# Reworking a Two-Helix Minibinder Against ADP-Ribosylation Factor-Like Protein 6

The target is ADP-ribosylation factor-like protein 6.

Target sequence: MGIFKRLFGLFYKRRTKVKILAVGLDNSGKTTLLKKLRPKKADLSTVPTVGYEFESFSKNGVAFDCVDMSGQSKYRNLWEHYFTDTDGVIFVVDATDKLRFVVVREELETMLSHQEFSRRKIPLLFFANKMDLHDAVTPNELLATLQLDDLAHPWRIFASNALRGEGLEEGVGWLVDAIAEHKTTAK

Starting binder, the first parent sequence: SERERKRRRILQLMREARQRNAERFQAILEAMERSGDREKYMAELEEQMARHRRVMAELREMLAAV

Computed backbone of the complex, before any changes:
């Protein structure tokens, strides 16, 4: 049984549509993480992701869109398109790239300021990725740097190694539960 | 040296942040013109500038610590 079905099987039986946005700066490991989650027979998007070519995939009403946040803000309308109807966010951070942490925080704050996120308190999953590398900061250090304690959204942070798939099931499992809870309480 | 490489990287991040701010500021202005909702987009411009000032202040502190 593939990791996708183990994690999202709950939504199959209920015919629940779920949209997850995976974001991060370039070289964060977000694309590798999504490849580890992608089921073998996923429906790949036939409409190209505009300009910055992140693979989109879906299966049984669960869709993933991957967005590179180091892109240019002149594409504001396209970014707002990706935010619409998002049920949860996976935010992937290269835990070794300390000099860019201030940029990661800027991008996080910018994303959360959009109306689609400021109105809805959808769950946010953070991965402190590349934890296998010597220079990686711990999830607790990253949570402090990103000021995650100040967020109004439900959130959790997990260590991950996307290349080996480590930490992914634990983190995404939390996100699935959080999405299910949010949809139950939202009317 | 390692110090010189770190300084150059931080200076690069500062240049990128200035370019990003200019692009976001322009995009917000264009959205304001399309919508006509001046109050909403003026608040967004102020918030964008405040974020940019904080990012630049942090990068300057990092540069001074090299």
């Amino acid at each position: 049984m593939g990791i996708f079905k183990r994690l999202f099987g709950l939504f199959y039986k209920r015919r629940t549509k779920v949209k997850i946005l995976a974001v991060g700066l370039d070289n964060s490991g977000k694309t590798t993480l999504l490849k580890k989650l992608r089921p073998k027979k996923a429906d790949l998007s036939t409409v190209p992701t505009v300009g910055y070519e992140f693979e989109s995939f879906s299966k049984n009403g669960v869709a993933f869109d991957c967005v590179d946040m180091s892109g240019q803000s002149k594409y504001r309308n396209l970014w707002e398109h990706y935010f619409t109807d998002t049920d949860g966010v996976i935010f992937v951070v290269d835990a070794t790239d300390k000099l860019r942490f201030v940029v990661v925080r800027e991008e996080l704050e910018t994303m959360l300021s959009h109306q689609e996120f400021s109105r809805r308190k959808i769950p946010l999953l953070f991965f402190a990725n590349k934890m296998d590398l010597h220079d990686a900061v711990t999830p607790n250090e990253l949570l402090a740097t990103l000021q995650l304690d100040d967020l109004a959204h439900p959130w959790r942070i997990f260590a991950s190694n996307a290349l080996r798939g480590e930490g992914l099931e634990e983190g995404v499992g939390w996100l699935v539960d959080a999405i299910a809870e949010h949809k139950t309480t939202a009317k | 040296s390692e110090r010189e490489r770190k300084r150059r990287r931080i200076l690069q991040l500062m240049r990128e942040a200035r370019q990003r701010n200019a692009e976001r500021f322009q995009a917000i202005l264009e959205a304001m013109e399309r919508s006509g909702d001046r109050e909403k987009y003026m608040a967004e411009l102020e918030e964008q500038m405040a974020r940019h000032r904080r990012v630049m202040a942090e990068l300057r502190e990092m540069l001074a610590a090299v």

Every structure and every outcome described here is computed by a model; none has been measured in an experiment.

## Lysine at 20, aspartate at 23, glutamate at 31, glutamine at 54

In this binder, lysine in place of Arg20, aspartate in place of Glu23, glutamate in place of Ala31 and glutamine in place of Arg54 are together predicted to reduce binding by a wide margin. The parent sequence stays as it was.

In the parent, Arg20 on the first helix forms salt bridges with the target's Glu106 and Glu107, and Arg54 on the second helix forms one with the target's Glu109. Glu23 and Ala31 make only marginal contact, with the target's Ser73 and Arg76. With the replacements in, the model no longer settles on one placement of the binder, so no new contacts can be read. Lysine keeps the positive charge at 20, while glutamine gives it up at 54, but the contacts do not show which replacement does the damage.

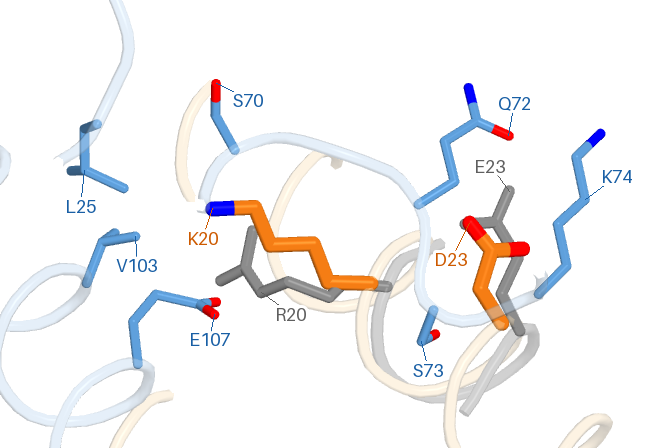
Lysine in place of Arg20 and aspartate in place of Glu23, laid onto the parent's pose near the target's Ser73, Lys74 and Glu107, with the old side chains gray, the new ones orange and the target's residues blue. The close-ups each come from a single predicted structure, whose polar contacts are dashed; the text goes by what most predictions agree on, which may be fewer bonds.

## Phenylalanine at 13, arginine at 44, tyrosine at 51, aspartate at 58

Now, when it comes to phenylalanine in place of Leu13, arginine in place of Glu44, tyrosine in place of Arg51 and aspartate in place of Glu58, predicted binding to the target gets much worse. The parent sequence is kept.

Leu13 rests against the target's Leu99 and Arg100. On the second helix, Glu44 pairs with the target's Arg76, Arg51 packs against Glu109 and Thr110 and hydrogen-bonds to Thr110, and Glu58 touches Val102 while pairing with Arg105. The modelled position of the binder becomes uncertain once all four are changed. One likely contributor is the arginine at 44, which would set a positive charge near the target's Arg76 where a negative one had been. The other three changes remain possible causes.

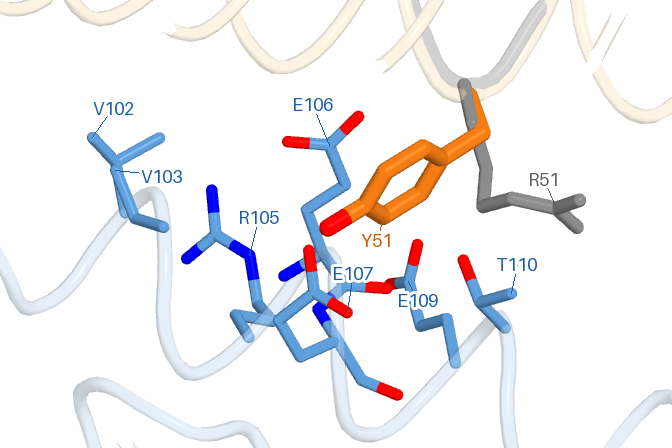
Tyrosine in place of Arg51, laid onto the parent's pose beside the target's Glu106, Glu109 and Thr110.

## Glycine at 47

Introduced into the binder, glycine in place of Glu47 gives a predicted affinity that is improved. This replacement is carried forward, and the parent sequence now has Gly47.

Glu47, on the second helix, only grazes the target's Ser113, and glycine, which has no side chain, makes no lasting contact there. The differences appear elsewhere. The binder's Ile10 now packs against the target's Leu99, and Arg54 lies against Arg105 despite their like charges, while Arg24 gives up its contact with Ser73. The extra greasy contact at Leu99 may help, but the contacts do not fully explain the gain, especially since glycine usually makes a helix less stable.

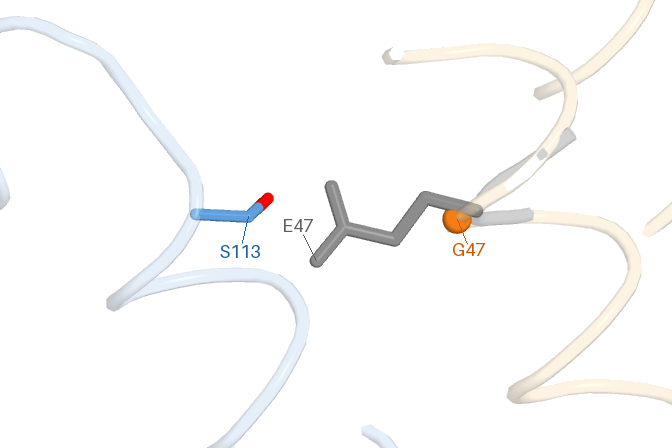
Glycine in place of Glu47, near the target's Ser113.

## Histidine at 13

Checked in silico, histidine in place of Leu13 looks like a severe binder downgrade. The parent sequence, with Gly47, is unchanged.

This candidate carries a single replacement, so the predicted loss belongs to it. Leu13 sits on the first helix and packs against the target's Leu99 and Arg100. With histidine there, the model finds no placement it can trust. The probable reason is polarity: histidine's ring is a poorer partner than leucine's aliphatic side chain for the greasy surface of Leu99.

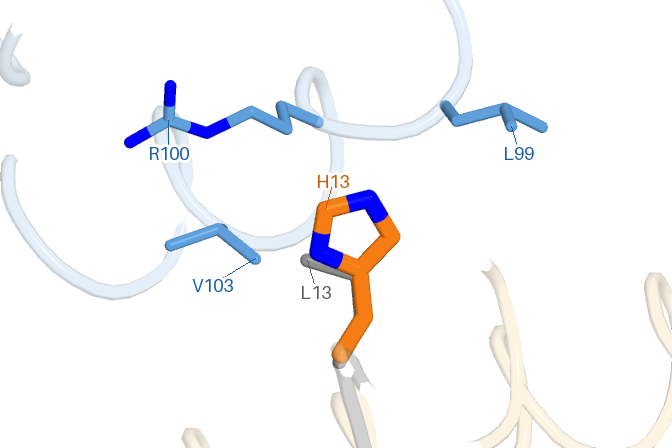
Histidine in place of Leu13, laid onto the parent's pose near the target's Leu99, Arg100 and Val103.

## Histidine at 51, tyrosine at 58

The predicted grip of the variant with histidine in place of Arg51 and tyrosine in place of Glu58 loosens greatly. Neither replacement is kept.

Both positions lie on the second helix. Arg51 packs on the target's Glu109 and Thr110 and hydrogen-bonds to Thr110; Glu58 lies against Val102 and forms a salt bridge with Arg105. The candidate's pose is too uncertain to show what takes over from these contacts. Histidine is shorter than arginine and mostly uncharged at neutral pH, so it probably replaces Arg51 poorly beside an acidic residue. Because Tyr58 arrives with it, the blame cannot be divided.

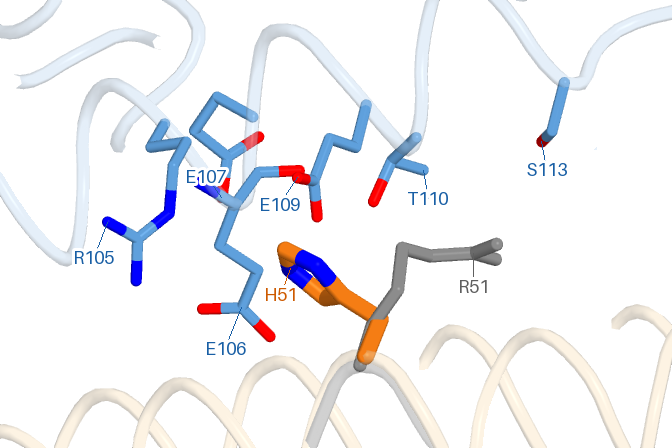
Histidine in place of Arg51, laid onto the parent's pose near the target's Glu109, Thr110 and Ser113.

## Asparagine at 20, glutamine at 27, serine at 40, glutamine at 54

In this binder, asparagine in place of Arg20, glutamine in place of Ala27, serine in place of Lys40 and glutamine in place of Arg54 are expected to reduce binding sharply. The parent sequence stands.

Arg20 holds the target's Glu106 and Glu107 through salt bridges. Ala27 is at the fringe of Arg76, and Lys40 sits near that same arginine with a like charge. Arg54 pairs with Glu109, hydrogen-bonds to Gln147 and lies against Arg105. The model loses a dependable pose for the candidate. Asparagine is short and neutral, so it cannot form Arg20's salt bridges, which is a plausible cause, though not one isolated from the other three.

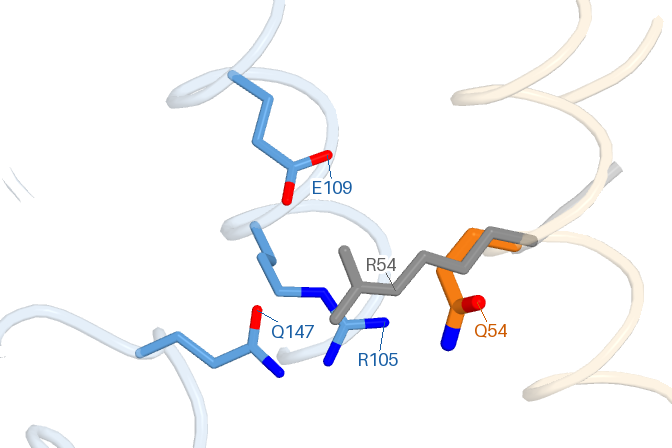
Glutamine in place of Arg54, laid onto the parent's pose near the target's Arg105, Glu109 and Gln147.

## Glutamine at 62

Now, when it comes to glutamine in place of Met62, predicted binding to the target gets far worse. The parent sequence still has Met62.

Here too there is only one replacement, so the effect can be assigned. Met62 lies near the end of the second helix and packs on the target's Leu99, the residue that Leu13 covers from the first helix. After the change, the binder has no reliable modelled position. Glutamine is similar in length to methionine but ends in a polar amide, which probably suits a greasy neighbour such as Leu99 less well.

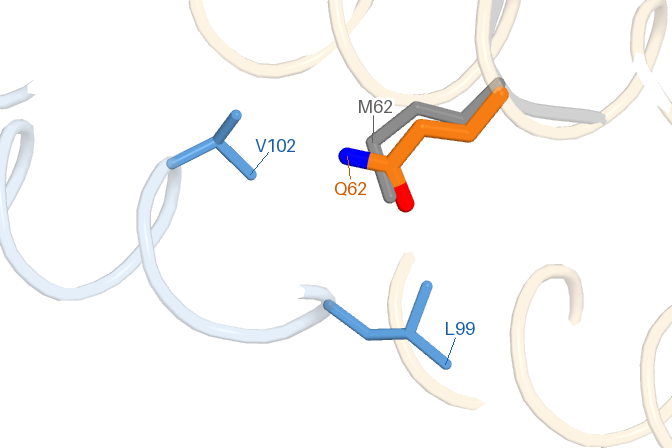
Glutamine in place of Met62, laid onto the parent's pose near the target's Leu99 and Val102.

## Histidine at 13, isoleucine at 20, glutamine at 44, phenylalanine at 51

Introduced into the binder, histidine in place of Leu13, isoleucine in place of Arg20, glutamine in place of Glu44 and phenylalanine in place of Arg51 give a predicted affinity that is badly compromised. None is carried forward.

The parent's contacts at stake are Leu13 on the target's Leu99 and Arg100, Arg20 with Glu106 and Glu107, Glu44 with Arg76, and Arg51 with Glu109 and Thr110. The model cannot place this candidate with confidence. Histidine at 13 was already predicted to be enough to cause such a loss by itself, so it is a likely contributor here. This candidate therefore says little about the other three replacements.

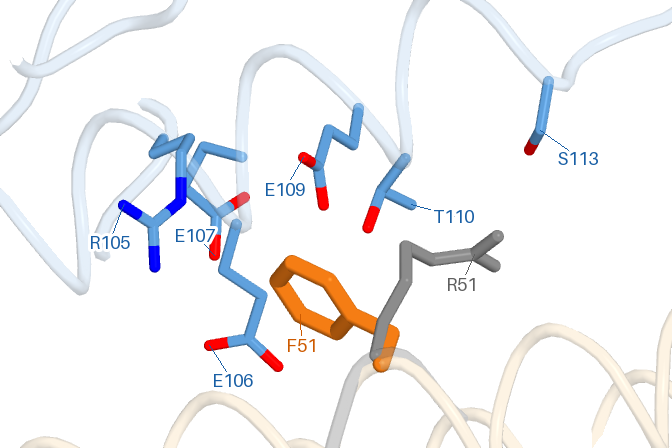
Phenylalanine in place of Arg51, laid onto the parent's pose near the target's Glu109, Thr110 and Ser113.

## Leucine at 20, methionine at 59

Checked in silico, leucine in place of Arg20 with methionine in place of Leu59 looks like a major binder downgrade. The parent sequence is retained.

Arg20 forms salt bridges with the target's Glu106 and Glu107, and Leu59, on the second helix, packs on Val102. The candidate's predicted pose is not dependable. Leucine carries no charge and would leave those two glutamates without their partner, which probably matters more than exchanging one greasy side chain for another at 59. The pair was not separated, so this remains a suspicion.

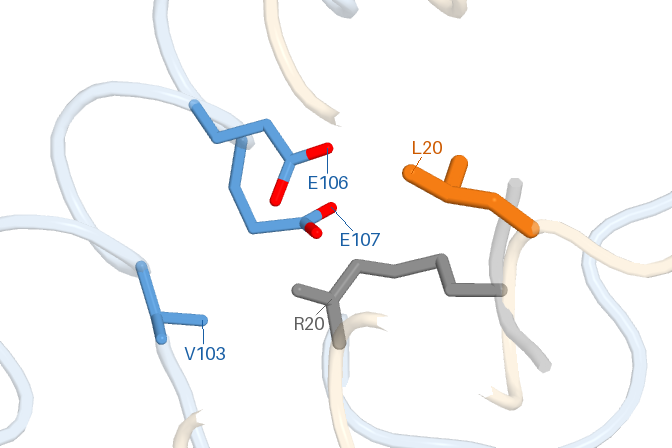
Leucine in place of Arg20, laid onto the parent's pose near the target's Val103, Glu106 and Glu107.

## Tyrosine at 20, isoleucine at 51

The predicted grip of the variant with tyrosine in place of Arg20 and isoleucine in place of Arg51 loosens severely. Both arginines stay in the parent sequence.

Arg20 pairs with the target's Glu106 and Glu107, while Arg51 packs against Glu109 and Thr110 and hydrogen-bonds to Thr110. No trustworthy arrangement emerges for the candidate. The two replacements remove two positive charges from a binder surface that faces several glutamates, a reasonable explanation for the loss, although the share of each is unknown.

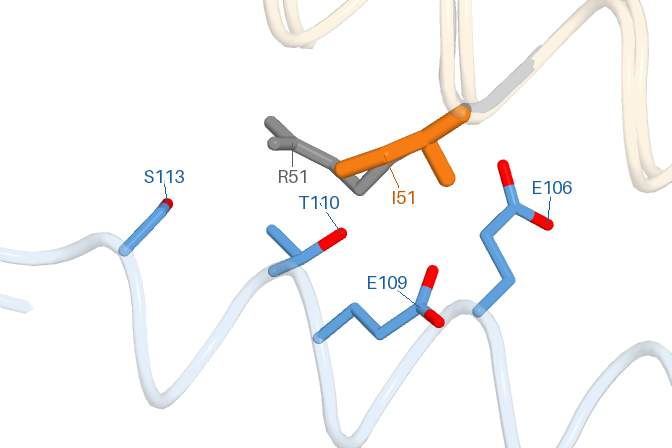
Isoleucine in place of Arg51, laid onto the parent's pose near the target's Glu106, Glu109 and Thr110.

## Histidine at 34, tyrosine at 51, glutamate at 54, leucine at 58

In this binder, histidine in place of Arg34, tyrosine in place of Arg51, glutamate in place of Arg54 and leucine in place of Glu58 are predicted to reduce binding heavily. The parent sequence does not change.

Arg34 merely brushes the target's Asn77. The other three do more: Arg51 engages Glu109 and Thr110, Arg54 pairs with Glu109, and Glu58 pairs with Arg105 while touching Val102. The model again fails to fix the binder in place. Glutamate at 54 would bring a negative charge towards the target's Glu109, and that repulsion may contribute, alongside whatever the other changes cost.

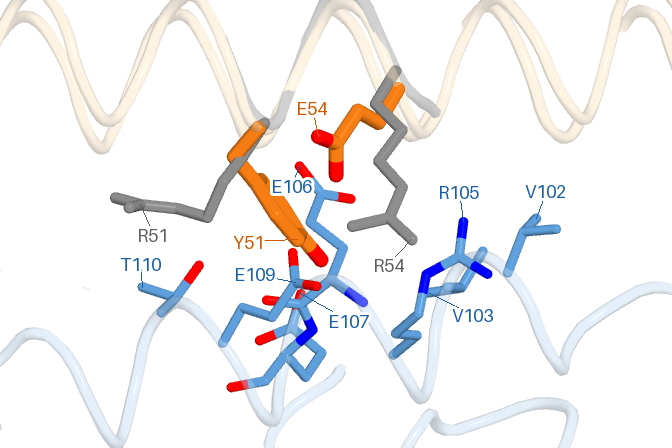
Glutamate in place of Arg54 and tyrosine in place of Arg51, laid onto the parent's pose near the target's Arg105, Glu109 and Thr110.

## Methionine at 31, tyrosine at 40

Now, when it comes to methionine in place of Ala31 and tyrosine in place of Lys40, predicted binding to the target gets better. Both are carried forward, so the parent sequence now has Met31, Tyr40 and Gly47.

Ala31, late in the first helix, was at the edge of the target's Arg76; Met31 has only faint contact with Asn77 and Glu80. Lys40, early in the second helix, sat near Arg76 with a like charge, whereas Tyr40 packs on Gln115. Glu23 also gains a hydrogen bond to Ser73, while Arg54 loses its packing on Arg105 and its hydrogen bond to Gln147. Removing the like charge beside Arg76 probably helps, but the two replacements were not tested apart.

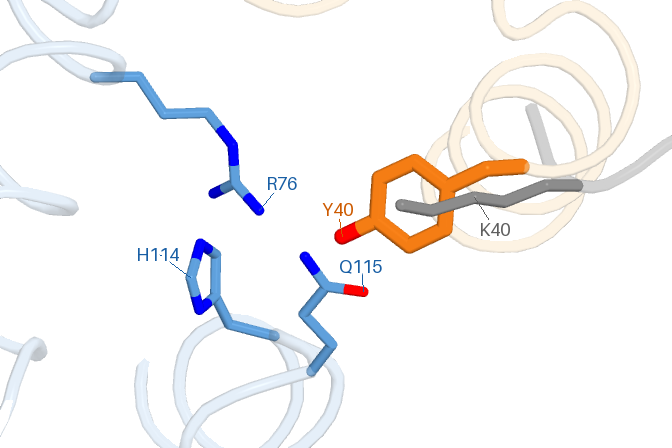
Tyrosine in place of Lys40, near the target's Arg76, His114 and Gln115.

## Isoleucine at 13, tyrosine at 51

Introduced into the binder, isoleucine in place of Leu13 and tyrosine in place of Arg51 give a predicted affinity that is strongly compromised. The parent sequence keeps Leu13 and Arg51.

Leu13 packs on the target's Leu99 and Arg100; Arg51 packs on Glu109 and Thr110, with a hydrogen bond to Thr110. The candidate has no well-defined modelled pose. Isoleucine is as greasy as leucine and differs only in shape, so the loss of arginine's charge at 51 is the more obvious suspect. The contacts cannot confirm it.

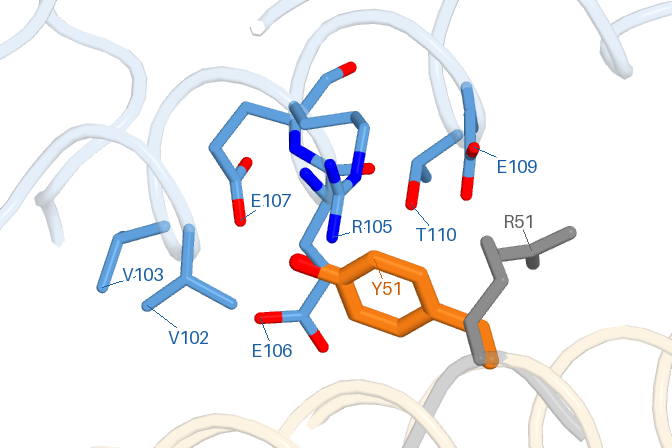
Tyrosine in place of Arg51, laid onto the parent's pose near the target's Glu106, Glu109 and Thr110.

## Glutamine at 44, glutamine at 54, leucine at 55, glutamine at 58

Checked in silico, glutamine in place of Glu44, glutamine in place of Arg54, leucine in place of Val55 and glutamine in place of Glu58 look like a binder upgrade. All four join the parent sequence.

Glu44 exchanges its salt bridge with the target's Arg76 for hydrogen bonds to Ser113, including its backbone. Gln54 has no lasting contact, so the pairing with Glu109 is gone. Leu55 keeps Val55's contacts with Val102 and Glu106 and adds Val103. Gln58 still packs on Val102 but gives up the salt bridge with Arg105. Elsewhere, Tyr40 gains a hydrogen bond to the backbone of Gln115, Met62 reaches Val102, and Glu23 loses its hydrogen bond to Ser73. Leucine's larger greasy side chain probably helps at 55, but no single replacement can claim the gain.

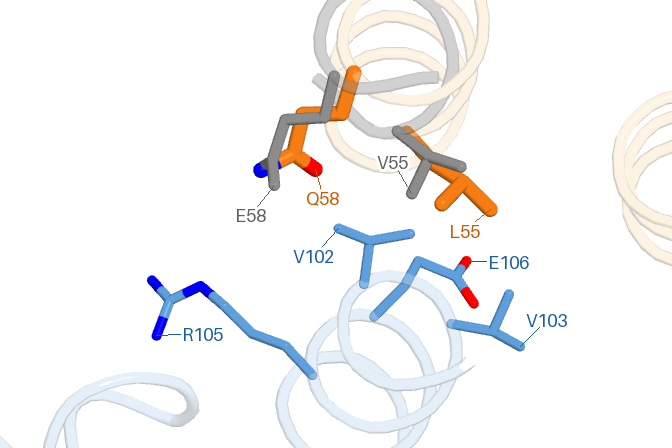
Leucine in place of Val55 and glutamine in place of Glu58, near the target's Val102, Val103 and Arg105.

## Alanine at 23, aspartate at 44

The predicted grip of the variant with alanine in place of Glu23 and aspartate in place of Gln44 loosens drastically. Neither is adopted.

Glu23, on the first helix, has only light contact with the target's loop from Gly71 to Lys74. Gln44 hydrogen-bonds to Ser113. The model gives no firm position for the changed binder. Aspartate is shorter than glutamine and carries a negative charge, so it may fail to recreate the contact with Ser113; the part played by Ala23 is unknown.

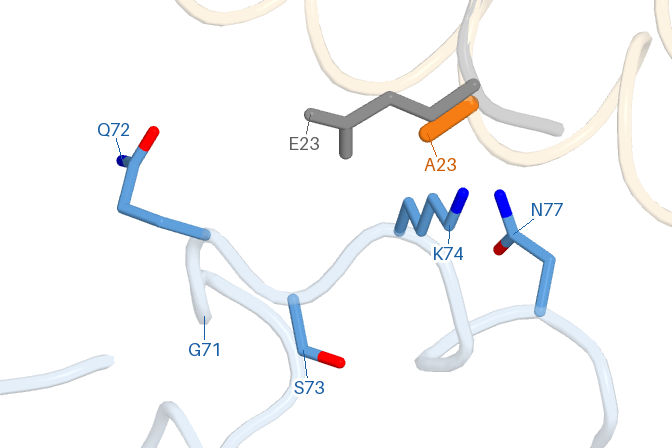
Alanine in place of Glu23, laid onto the parent's pose near the target's Gln72, Ser73 and Lys74.

## The best design

The best design carries Met31, Tyr40, Gln44, Gly47, Gln54, Leu55 and Gln58, and is predicted to bind far better than the starting binder.

Best binder sequence: SERERKRRRILQLMREARQRNAERFQAILEMMERSGDREYYMAQLEGQMARHRQLMAQLREMLAAV

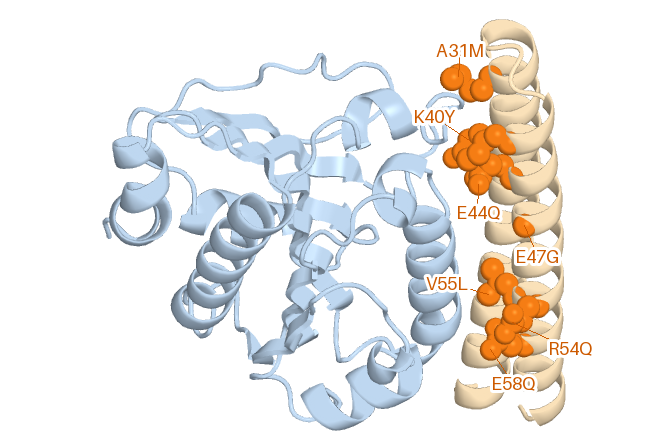
The whole modelled complex, with the target pale blue, the binder pale orange and the side chains that differ from the starting binder shown as orange spheres.

## What this target wants from a binder

The predictions favor a greasy core flanked by positive charge. The target's Leu99 and Val102 form the centre of that core, met by the binder's Ile10, Leu13, Leu55, Leu59 and Met62. Positions 13 and 62 give the clearest lessons, because histidine at 13 and glutamine at 62 were each predicted to be very damaging alone. Aliphatic or methionine side chains belong there, though isoleucine at 13 failed in company with another change and remains unresolved. At 55, leucine is favored over valine, with the doubt that it arrived in a group.

Beside the core, the target's Glu106, Glu107 and Glu109 favor arginine at 20 and 51. Every candidate that replaced either residue fared far worse, but always with other changes present. Even lysine at 20 appeared in a failing group, so positive charge alone may not be enough. Position 54 is more forgiving: glutamine there appeared in failing and improved candidates alike.

Near the target's Arg76, Ser113 and Gln115, the predictions favor tyrosine at 40 and glutamine at 44. Lysine at 40 and arginine at 44 would put positive charge near Arg76 and are best avoided. At 58, glutamine is acceptable within an improved group, so the salt bridge with Arg105 does not appear essential. Glycine at 47 improved the prediction by itself, a reminder that a side chain with little contact can be dispensable, even when the contacts do not fully say why.